Stepwise mutation of a minibinder against VC_A0026

The target is the UPF0319 protein VC_A0026 from Vibrio cholerae serotype O1.

Target sequence: KVTMEIPDTIDLLVVNGSSPKLSGGFFDATKKLELEDGEQQIVFRYSPYFSQGNDRIIIDSEVVIATFDAANQELRFDMPKYRDAPQATKAIKTMQWQLLDQQGKAVELRQDRLIKEGMQIGRNFEFETAEYNKKGGVAALTSSMAVQPIAQQEISNATAMAAAEEMLHFWYNKADAETKARFKAFVNQQ

Starting binder sequence: NKKKLRKLFIYQYILFREIIKKNGGGEEHMEQLDALMKLAKKDPDDMENIMKNMLRLMKRYLRYRGFRQ

Here is the predicted structure of the unmutated complex.
């Protein structure tokens, strides 16, 4: 088995051709992912954040696609630490990063960027990853794991629904009485 | 089931939009949320992806406001 420790500054978008399972642990600083031994492909964005008064400024990397072999390992991200948002803004586009094993040694990997021109909201990272693999870029998977059967699509739909229900419960519980009343009124009209 | 997912998206949209209004500071998040609603109307067959985008946006708003401590 392979495990990966995912910090809250890593937005893990695609793992081995599918969206990773969304969990109820929004408040967890670190999440864990379990994978079978073999070739692994991950797609992620690094989004460090910096305090600015009562709010935070979030600085985004490009979307990274990386492919590597792993077996019976515990992996963690070794991401650059920036002093402040201006430094991150300047440096993050050309960031250097590593995956480290349990002994602190860097995992050999092939990496690239997923670039989409134009509007960023609404991107379909599973689709972009599949197209990337078809074109055979530097980080393309060499295995058939990128091919997704119909059953995997149905599992992905169920996972999205479960995450949506959990998030709805979270936000409803956070909402004040007035907001709850407006939401209930909308739901009752439906 | 696409109908159930669309209903959950609409509920999430309504509630999240009200929360951003109440807590303030989320003009960019509001614009992106409204853009996702437009995409949902334009391409309802893409609802799973649109929902994933909304969930990421909601997580980002939590980080922006500092709810994670």
């Amino acid at each position: 088995k392979v495990t990966m420790e995912i910090p809250d500054t890593i937005d893990l978008l695609v793992v081995n051709g599918s969206s990773p399972k969304l969990s109820g642990g929004f408040f967890d600083a670190t999440k864990k992912l379990e994978l079978e031994d073999g070739e692994q492909q991950i797609v992620f964005r690094y989004s460090p954040y910096f305090s600015q008064g009562n709010d935070r400024i979030i600085i985004d990397s490009e979307v990274v696609i990386a492919t590597f072999d792993a077996a019976n390992q515990e992996l963690r991200f070794d991401m650059p630490k920036y002093r402040d948002a201006p430094q991150a803004t300047k440096a993050i586009k050309t960031m250097q990063w590593q995956l480290l094993d349990q002994q602190g040694k860097a995992v050999e990997l092939r990496q690239d960027r997923l670039i989409k021109e134009g509007m960023q909201i609404g991107r379909n990272f599973e689709f972009e990853t599949a197209e990337y693999n078809k074109k055979g870029g530097v980080a393309a998977l060499t295995s058939s794991m990128a091919v997704q059967p119909i059953a995997q699509q149905e599992i992905s739909n169920a996972t999205a629904m479960a995450a949506a229900e959990e998030m709805l419960h979270f936000w409803y519980n956070k909402a004040d009485a007035e907001t709850k009343a407006r939401f209930k009124a909308f739901v009752n009209q439906q | 089931n696409k109908k159930k997912l669309r209903k959950l998206f609409i509920y999430q949209y309504i509630l999240f939009r009200e929360i951003i209004k109440k807590n303030g500071g989320g003009e960019e998040h509001m614009e992106q949320l409204d853009a996702l609603m437009k995409l949902a109307k334009k391409d309802p067959d893409d609802m799973e992806n649109i929902m994933k985008n909304m969930l990421r946006l909601m997580k980002r708003y939590l980080r922006y406001r500092g709810f994670r401590q």

All structures and changes in binding described here are computed predictions, not measurements.

Step 1. If L36V is applied to the starting binder, binding is predicted to go down. Binder Leu36, in helix 2, rests against target Ile121, which the shorter valine hardly reaches. This hydrophobic contact probably needs the length of leucine, and a β-branched residue is also less suited to a helix. The starting design remains the parent, the best design so far.

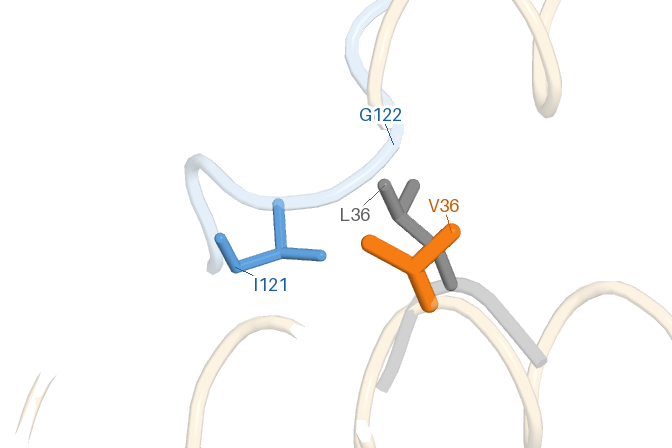
L36V beside target Ile121 and Gly122, with the old side chain in gray, the new one in orange and target residues in blue. Here and below, any dashes link polar atoms that lie close in one sampled model; the text follows the consensus of the predictions, so the two can differ.

Step 2. The Q12N variant is expected to gain affinity for the target. In binder helix 1, both amides hydrogen-bond to the backbone of target Ala164 and Leu168 and lie against Leu168, so the local contacts do not explain the gain. The shorter asparagine may let the helix sit more snugly, since binder Glu18, Ile19 and Lys22 gain packing against target Thr179, Ala175 and Asp176, respectively. Q12N is carried forward.

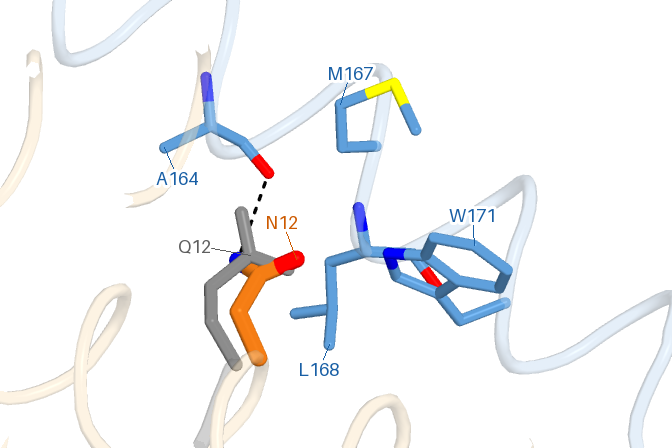
Q12N with target Ala164, Met167, Leu168 and Trp171.

Step 3. The model indicates that K22L, L39Y, K59H and R65H together leave the interface about as strong as the parent's. Binder Leu22 gives up salt bridges to target Asp176 and Glu178 but also removes a positive charge near target Arg182, effects that may offset each other. Binder His65 keeps a hydrogen bond to target Asp55 in place of a salt bridge, Tyr39 meets target Gly122 instead of Met119, and His59 stays against target Phe26. The parent is retained.

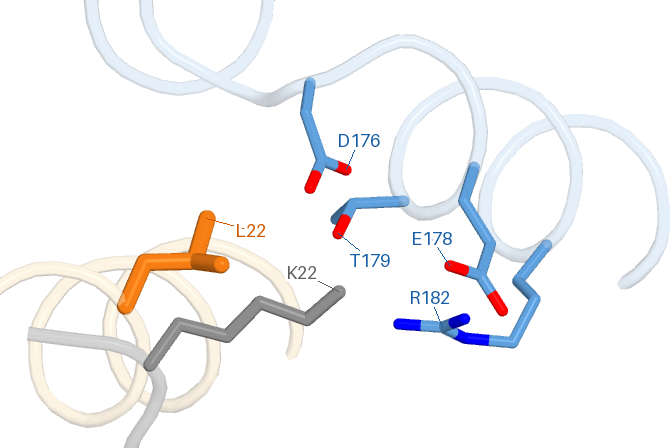
K22L with target Asp176, Glu178, Thr179 and Arg182.

Step 4. When N12Q, E18D and D34E are made, predicted binding stays put. Binder Gln12 hydrogen-bonds to the target backbone only at Ala164 and adds contact with target Met167. Binder Asp18 keeps the salt bridge to target Arg182 but leaves Thr179, while binder position 34 makes no lasting contact. Reversing Q12N costs little here, so its benefit may depend on context or be matched by the other mutations. None is kept.

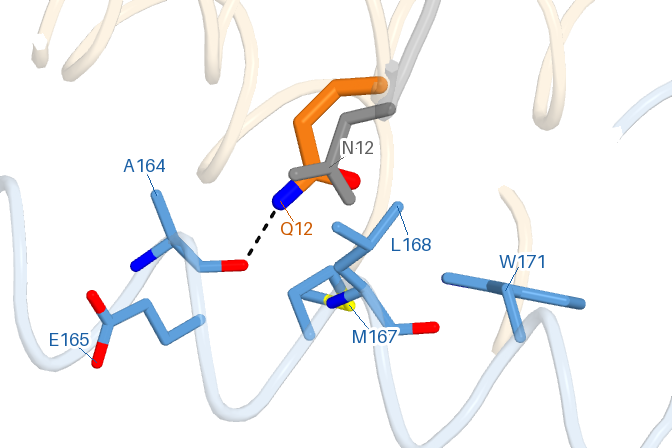
N12Q with target Ala164, Met167 and Leu168.

Step 5. If D45E, M58Q and R68M are applied, binding is predicted to go up. In the binder's C-terminal loop, Arg68 only grazes target Asp8 and Tyr49, whereas Met68 finds a nonpolar partner in target Phe27, and binder Phe67 now reaches target Lys174. Binder Gln58 preserves the contacts with target Met167 and Trp171, and binder position 45 stays off the interface. Better loop packing is a plausible cause, although the mutations are not separated. All three enter the parent.

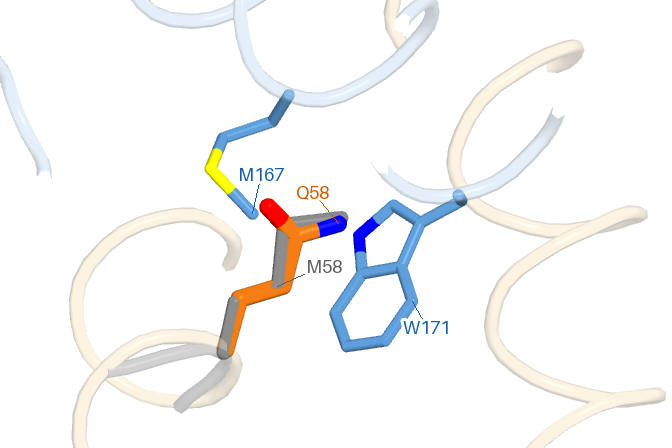
M58Q with target Met167 and Trp171.

Step 6. The variant carrying F16V, K22H, M51F and R60V is expected to lose affinity. Binder Val60 forfeits the salt bridge to target Asp60 and most contact with target Ile58. Binder His22 replaces two salt bridges with a hydrogen bond to target Asp176. Binder Phe51 spreads from target Ala164 onto Ala160 and Met161, while binder Val16 still meets target Trp171. Both lost charge pairing and added bulk could contribute. The parent is unchanged.

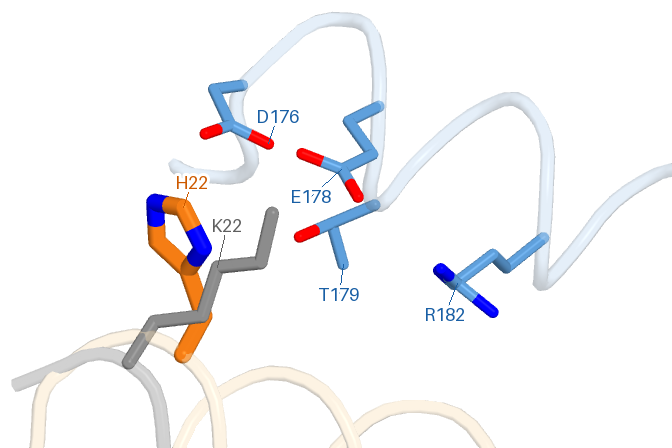
K22H with target Asp176, Glu178, Thr179 and Arg182.

Step 7. According to the model, Y64R leaves the strength of the interface intact. Near the end of binder helix 3, arginine loses the tyrosine's packing against target Asp55 but retains the main-chain hydrogen bond with target Arg56. That bond involves neither side chain, which may explain the tolerance. The parent keeps Tyr64.

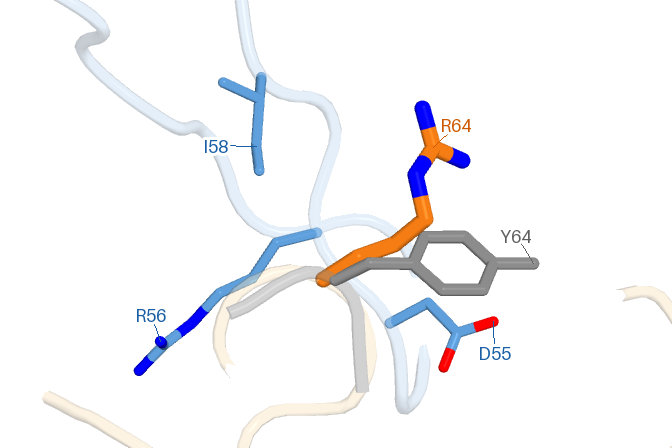
Y64R with target Asp55, Arg56 and Ile58.

Step 8. When L39M, E48L, R60H and F67W are made, predicted binding goes up slightly. Binder Met39 settles onto target Ile121 and Gly122, which leucine only brushes, and binder Trp67 reaches target Trp171 as well as Lys174. Binder Leu48 lies against target Ser156 and Asn157 without the glutamate's hydrogen bonds, and binder His60 turns the salt bridge with target Asp60 into a hydrogen bond. Added packing seems to narrowly outweigh the polar losses. All four are carried forward.

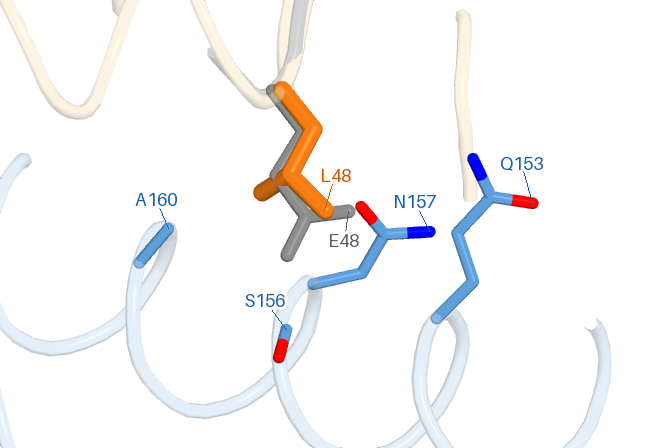
E48L with target Gln153, Ser156, Asn157 and Ala160.

Step 9. If M39Q, H60R and Y64R are applied, binding is predicted to stay flat. Binder Gln39 draws away from target Ile121 and Gly122, and binder Arg64 again loses contact with target Asp55. Binder Arg60, however, restores the salt bridge to target Asp60. These changes may cancel, or each may be small. The parent stands.

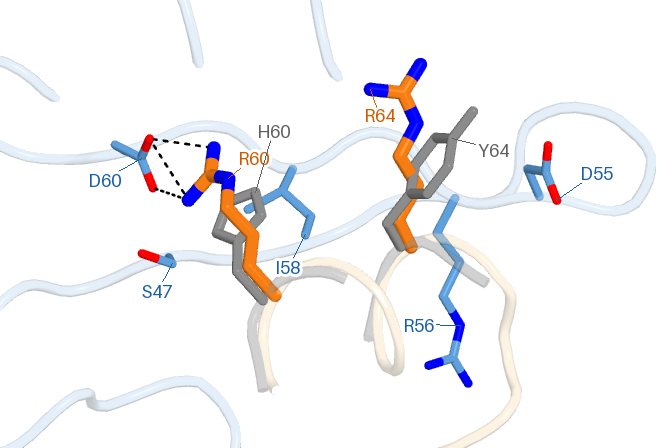
H60R and Y64R with target Asp55, Arg56, Ile58 and Asp60.

Step 10. The M51F variant is expected to lose affinity. Both residues at this position in binder helix 3 contact target Ala164, so the local contacts offer no clear explanation. A rigid ring may fit against the target helix less well than flexible methionine, and the distant binder Met68 also loses target Phe27. The result suggests that M51F contributes to the loss in step 6. Met51 stays in the parent.

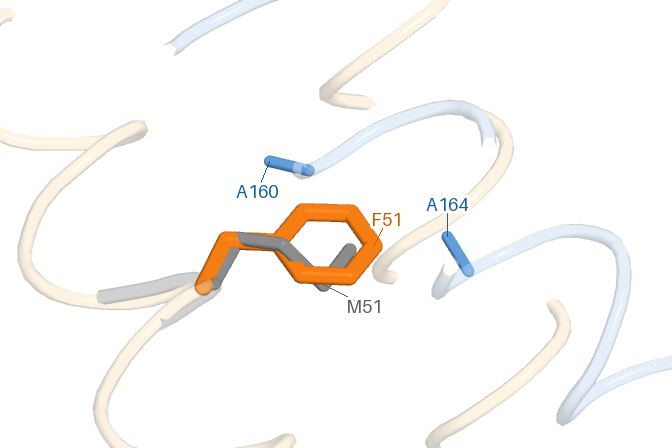
M51F with target Ala160 and Ala164.

Step 11. In the model, Q58M leaves the interface about as strong as before. Methionine and glutamine are similar in length, and either one in binder helix 3 lies against target Met167 and Trp171. This reversal suggests that the gain in step 5 owes more to R68M or D45E, of which only R68M touches the target. The parent keeps Gln58.

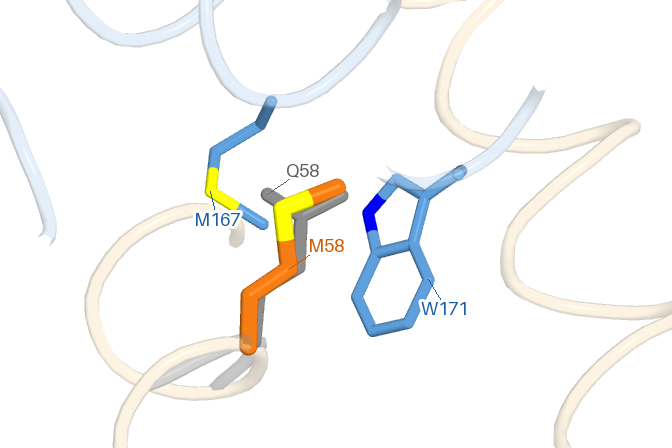
Q58M with target Met167 and Trp171.

Step 12. When L48I, K59R, H60R and W67F are made, predicted binding goes down. Binder Ile48 loses target Ser156, and binder Phe67 loses target Trp171. Binder Arg59 reaches target Phe26 and the Asp8 backbone but brings its positive charge near target Lys31. Reduced packing and this repulsion may outweigh the salt bridge regained between binder Arg60 and target Asp60, especially as binder Glu18 also loses its bridge to target Arg182. The set is discarded.

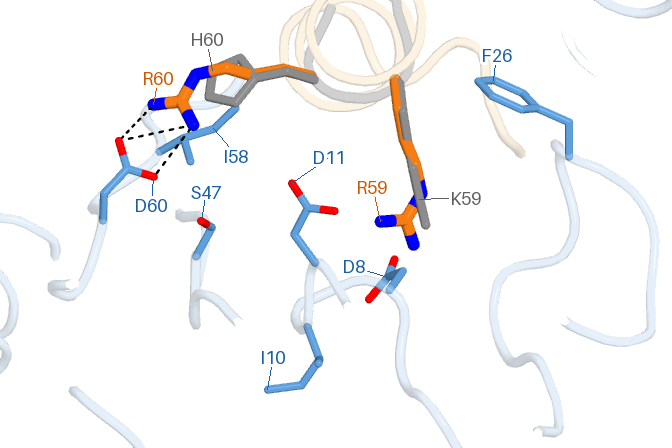
K59R and H60R with target Asp8, Phe26, Ile58 and Asp60.

Step 13. If L36Q is applied, binding is predicted to fall sharply. The binder can no longer be placed reliably on the target, so its new contacts cannot be described. A polar amide presumably cannot replace binder Leu36 against target Ile121, and it might also disturb the binder's fold. Together with step 1, this points to a need for both length and hydrophobicity. Leu36 is retained.

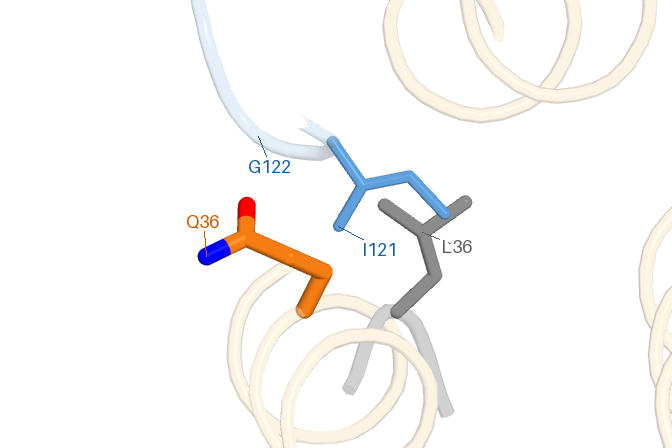
L36Q with target Ile121 and Gly122.

Step 14. The variant carrying L15F, I19F and Y64R is expected to lose affinity. Binder Phe15 adds target Ala175 and Thr179 to the leucine's partners, Leu168, Trp171, Tyr172 and Phe183, while binder Phe19 keeps the isoleucine's contacts. Nearby, binder Lys22 loses its packing against target Asp176 and its salt bridge to Glu178. Because Y64R alone is neutral in step 7, the two rings are the likelier cause, perhaps by crowding a closely fitted helix face. The parent is unchanged.

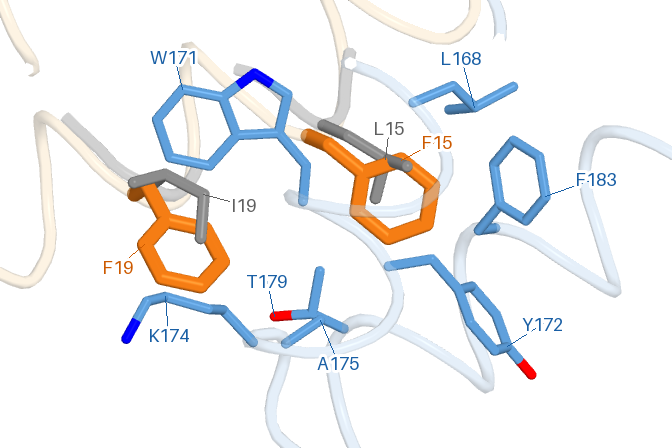
L15F and I19F with target Leu168, Trp171, Tyr172, Ala175 and Phe183.

Step 15. The model finds that E18D, M39K, L48E and W67F leave the strength of the interface much the same. Binder Asp18 still pairs with target Arg182 and adds a hydrogen bond to Thr179, and binder Glu48 hydrogen-bonds to target Ser156 and Asn157. These polar gains may compensate as binder Lys39 loses target Ile121 and binder Phe67 loses target Trp171. With W67F tolerated here and H60R in step 9, L48I and K59R become the likelier liabilities in step 12. Nothing is carried forward.

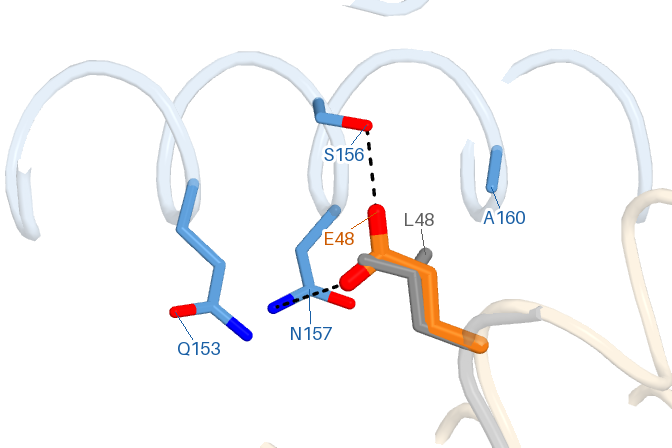
L48E with target Gln153, Ser156, Asn157 and Ala160.

Step 16. When Y11F, N12R, A35F and K59D are made, predicted binding drops steeply. No dependable arrangement of the complex emerges, so the cause is uncertain. In the parent, Tyr11 covers target Leu168, Phe183, Phe186 and Val187, Asn12 bonds to the backbone of target Ala164, Ala35 skims target Ile121, and Lys59 has no stable partner. A long, charged arginine at binder position 12 or a bulky ring at 35 could obstruct close approach, but neither is tested alone. All four are discarded.

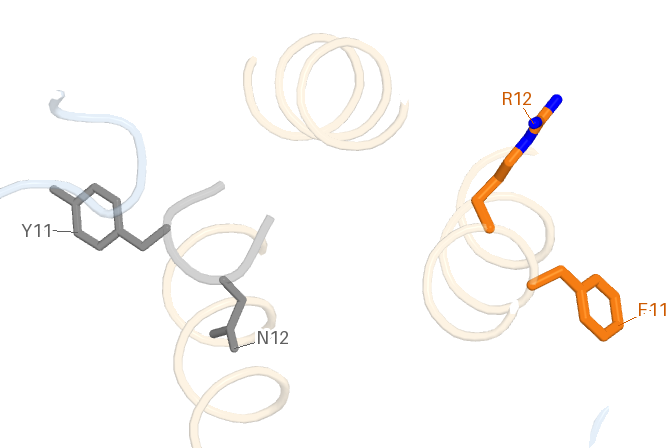
Y11F and N12R, with the old binder laid onto the new pose and no target residue near enough to draw.

Step 17. If W67Q is applied, binding is predicted to go down by a large margin. Binder Gln67 abandons target Trp171 and Lys174 and hydrogen-bonds to target Asp8 and Tyr49. The whole binder shifts, and its Leu8, Ile10 and Lys22 lose packing against target Glu165, Phe186 and Asp176, respectively. Since phenylalanine is tolerated in step 15, an aromatic ring at this loop position probably helps hold the binder in place. Trp67 is retained.

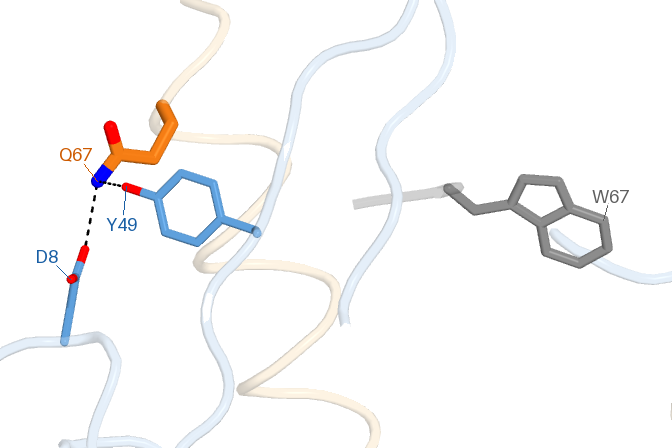
W67Q with target Asp8 and Tyr49, the old binder laid onto the new pose.

The best design overall is the parent established in step 8, which carries Q12N, L39M, D45E, E48L, M58Q, R60H, F67W and R68M. It is predicted to bind far better than the starting design, and its interface is modelled with confidence.

Final binder sequence: NKKKLRKLFIYNYILFREIIKKNGGGEEHMEQLDALMKMAKKDPEDMLNIMKNMLRLQKHYLRYRGWMQ

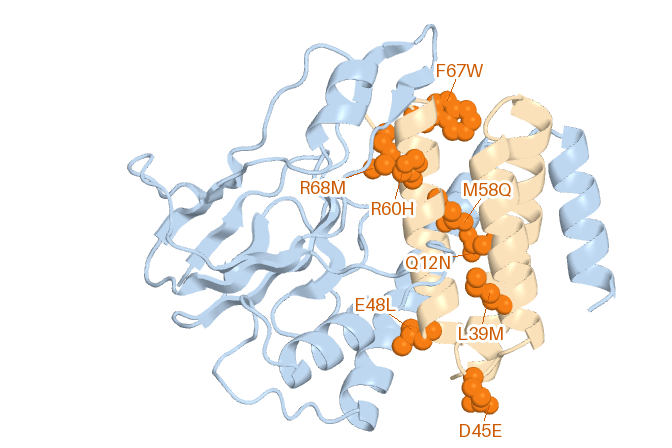
The final complex, with the target in pale blue, the binder in pale orange and side chains that differ from the start as orange spheres.

The predictions favor a closely fitted hydrophobic face against the target's helical surface from Met161 to Val187. Binder Leu8, Tyr11, Leu15 and Ile19 supply it from helix 1, and Met51, Leu55 and Leu62 from helix 3. Within this face, binder position 12 suits an amide, preferably asparagine, that bonds to the target backbone. At its edge, an acidic residue at binder position 18 pairs with target Arg182. The clearest preferences are for leucine at binder position 36, against target Ile121, and an aromatic residue at 67, beside target Trp171 and Lys174. Methionine at binder position 68 may add useful packing on target Phe27.

Binder position 58 accepts glutamine or methionine, and 64 accepts tyrosine or arginine. Positions 22, 39, 48 and 60 tolerate some alternatives, although these are tested only in combination. The predictions disfavor a shorter or polar residue at 36, glutamine in place of the ring at 67, and phenylalanine at 51 or jointly at 15 and 19, even where the larger side chain touches more of the target.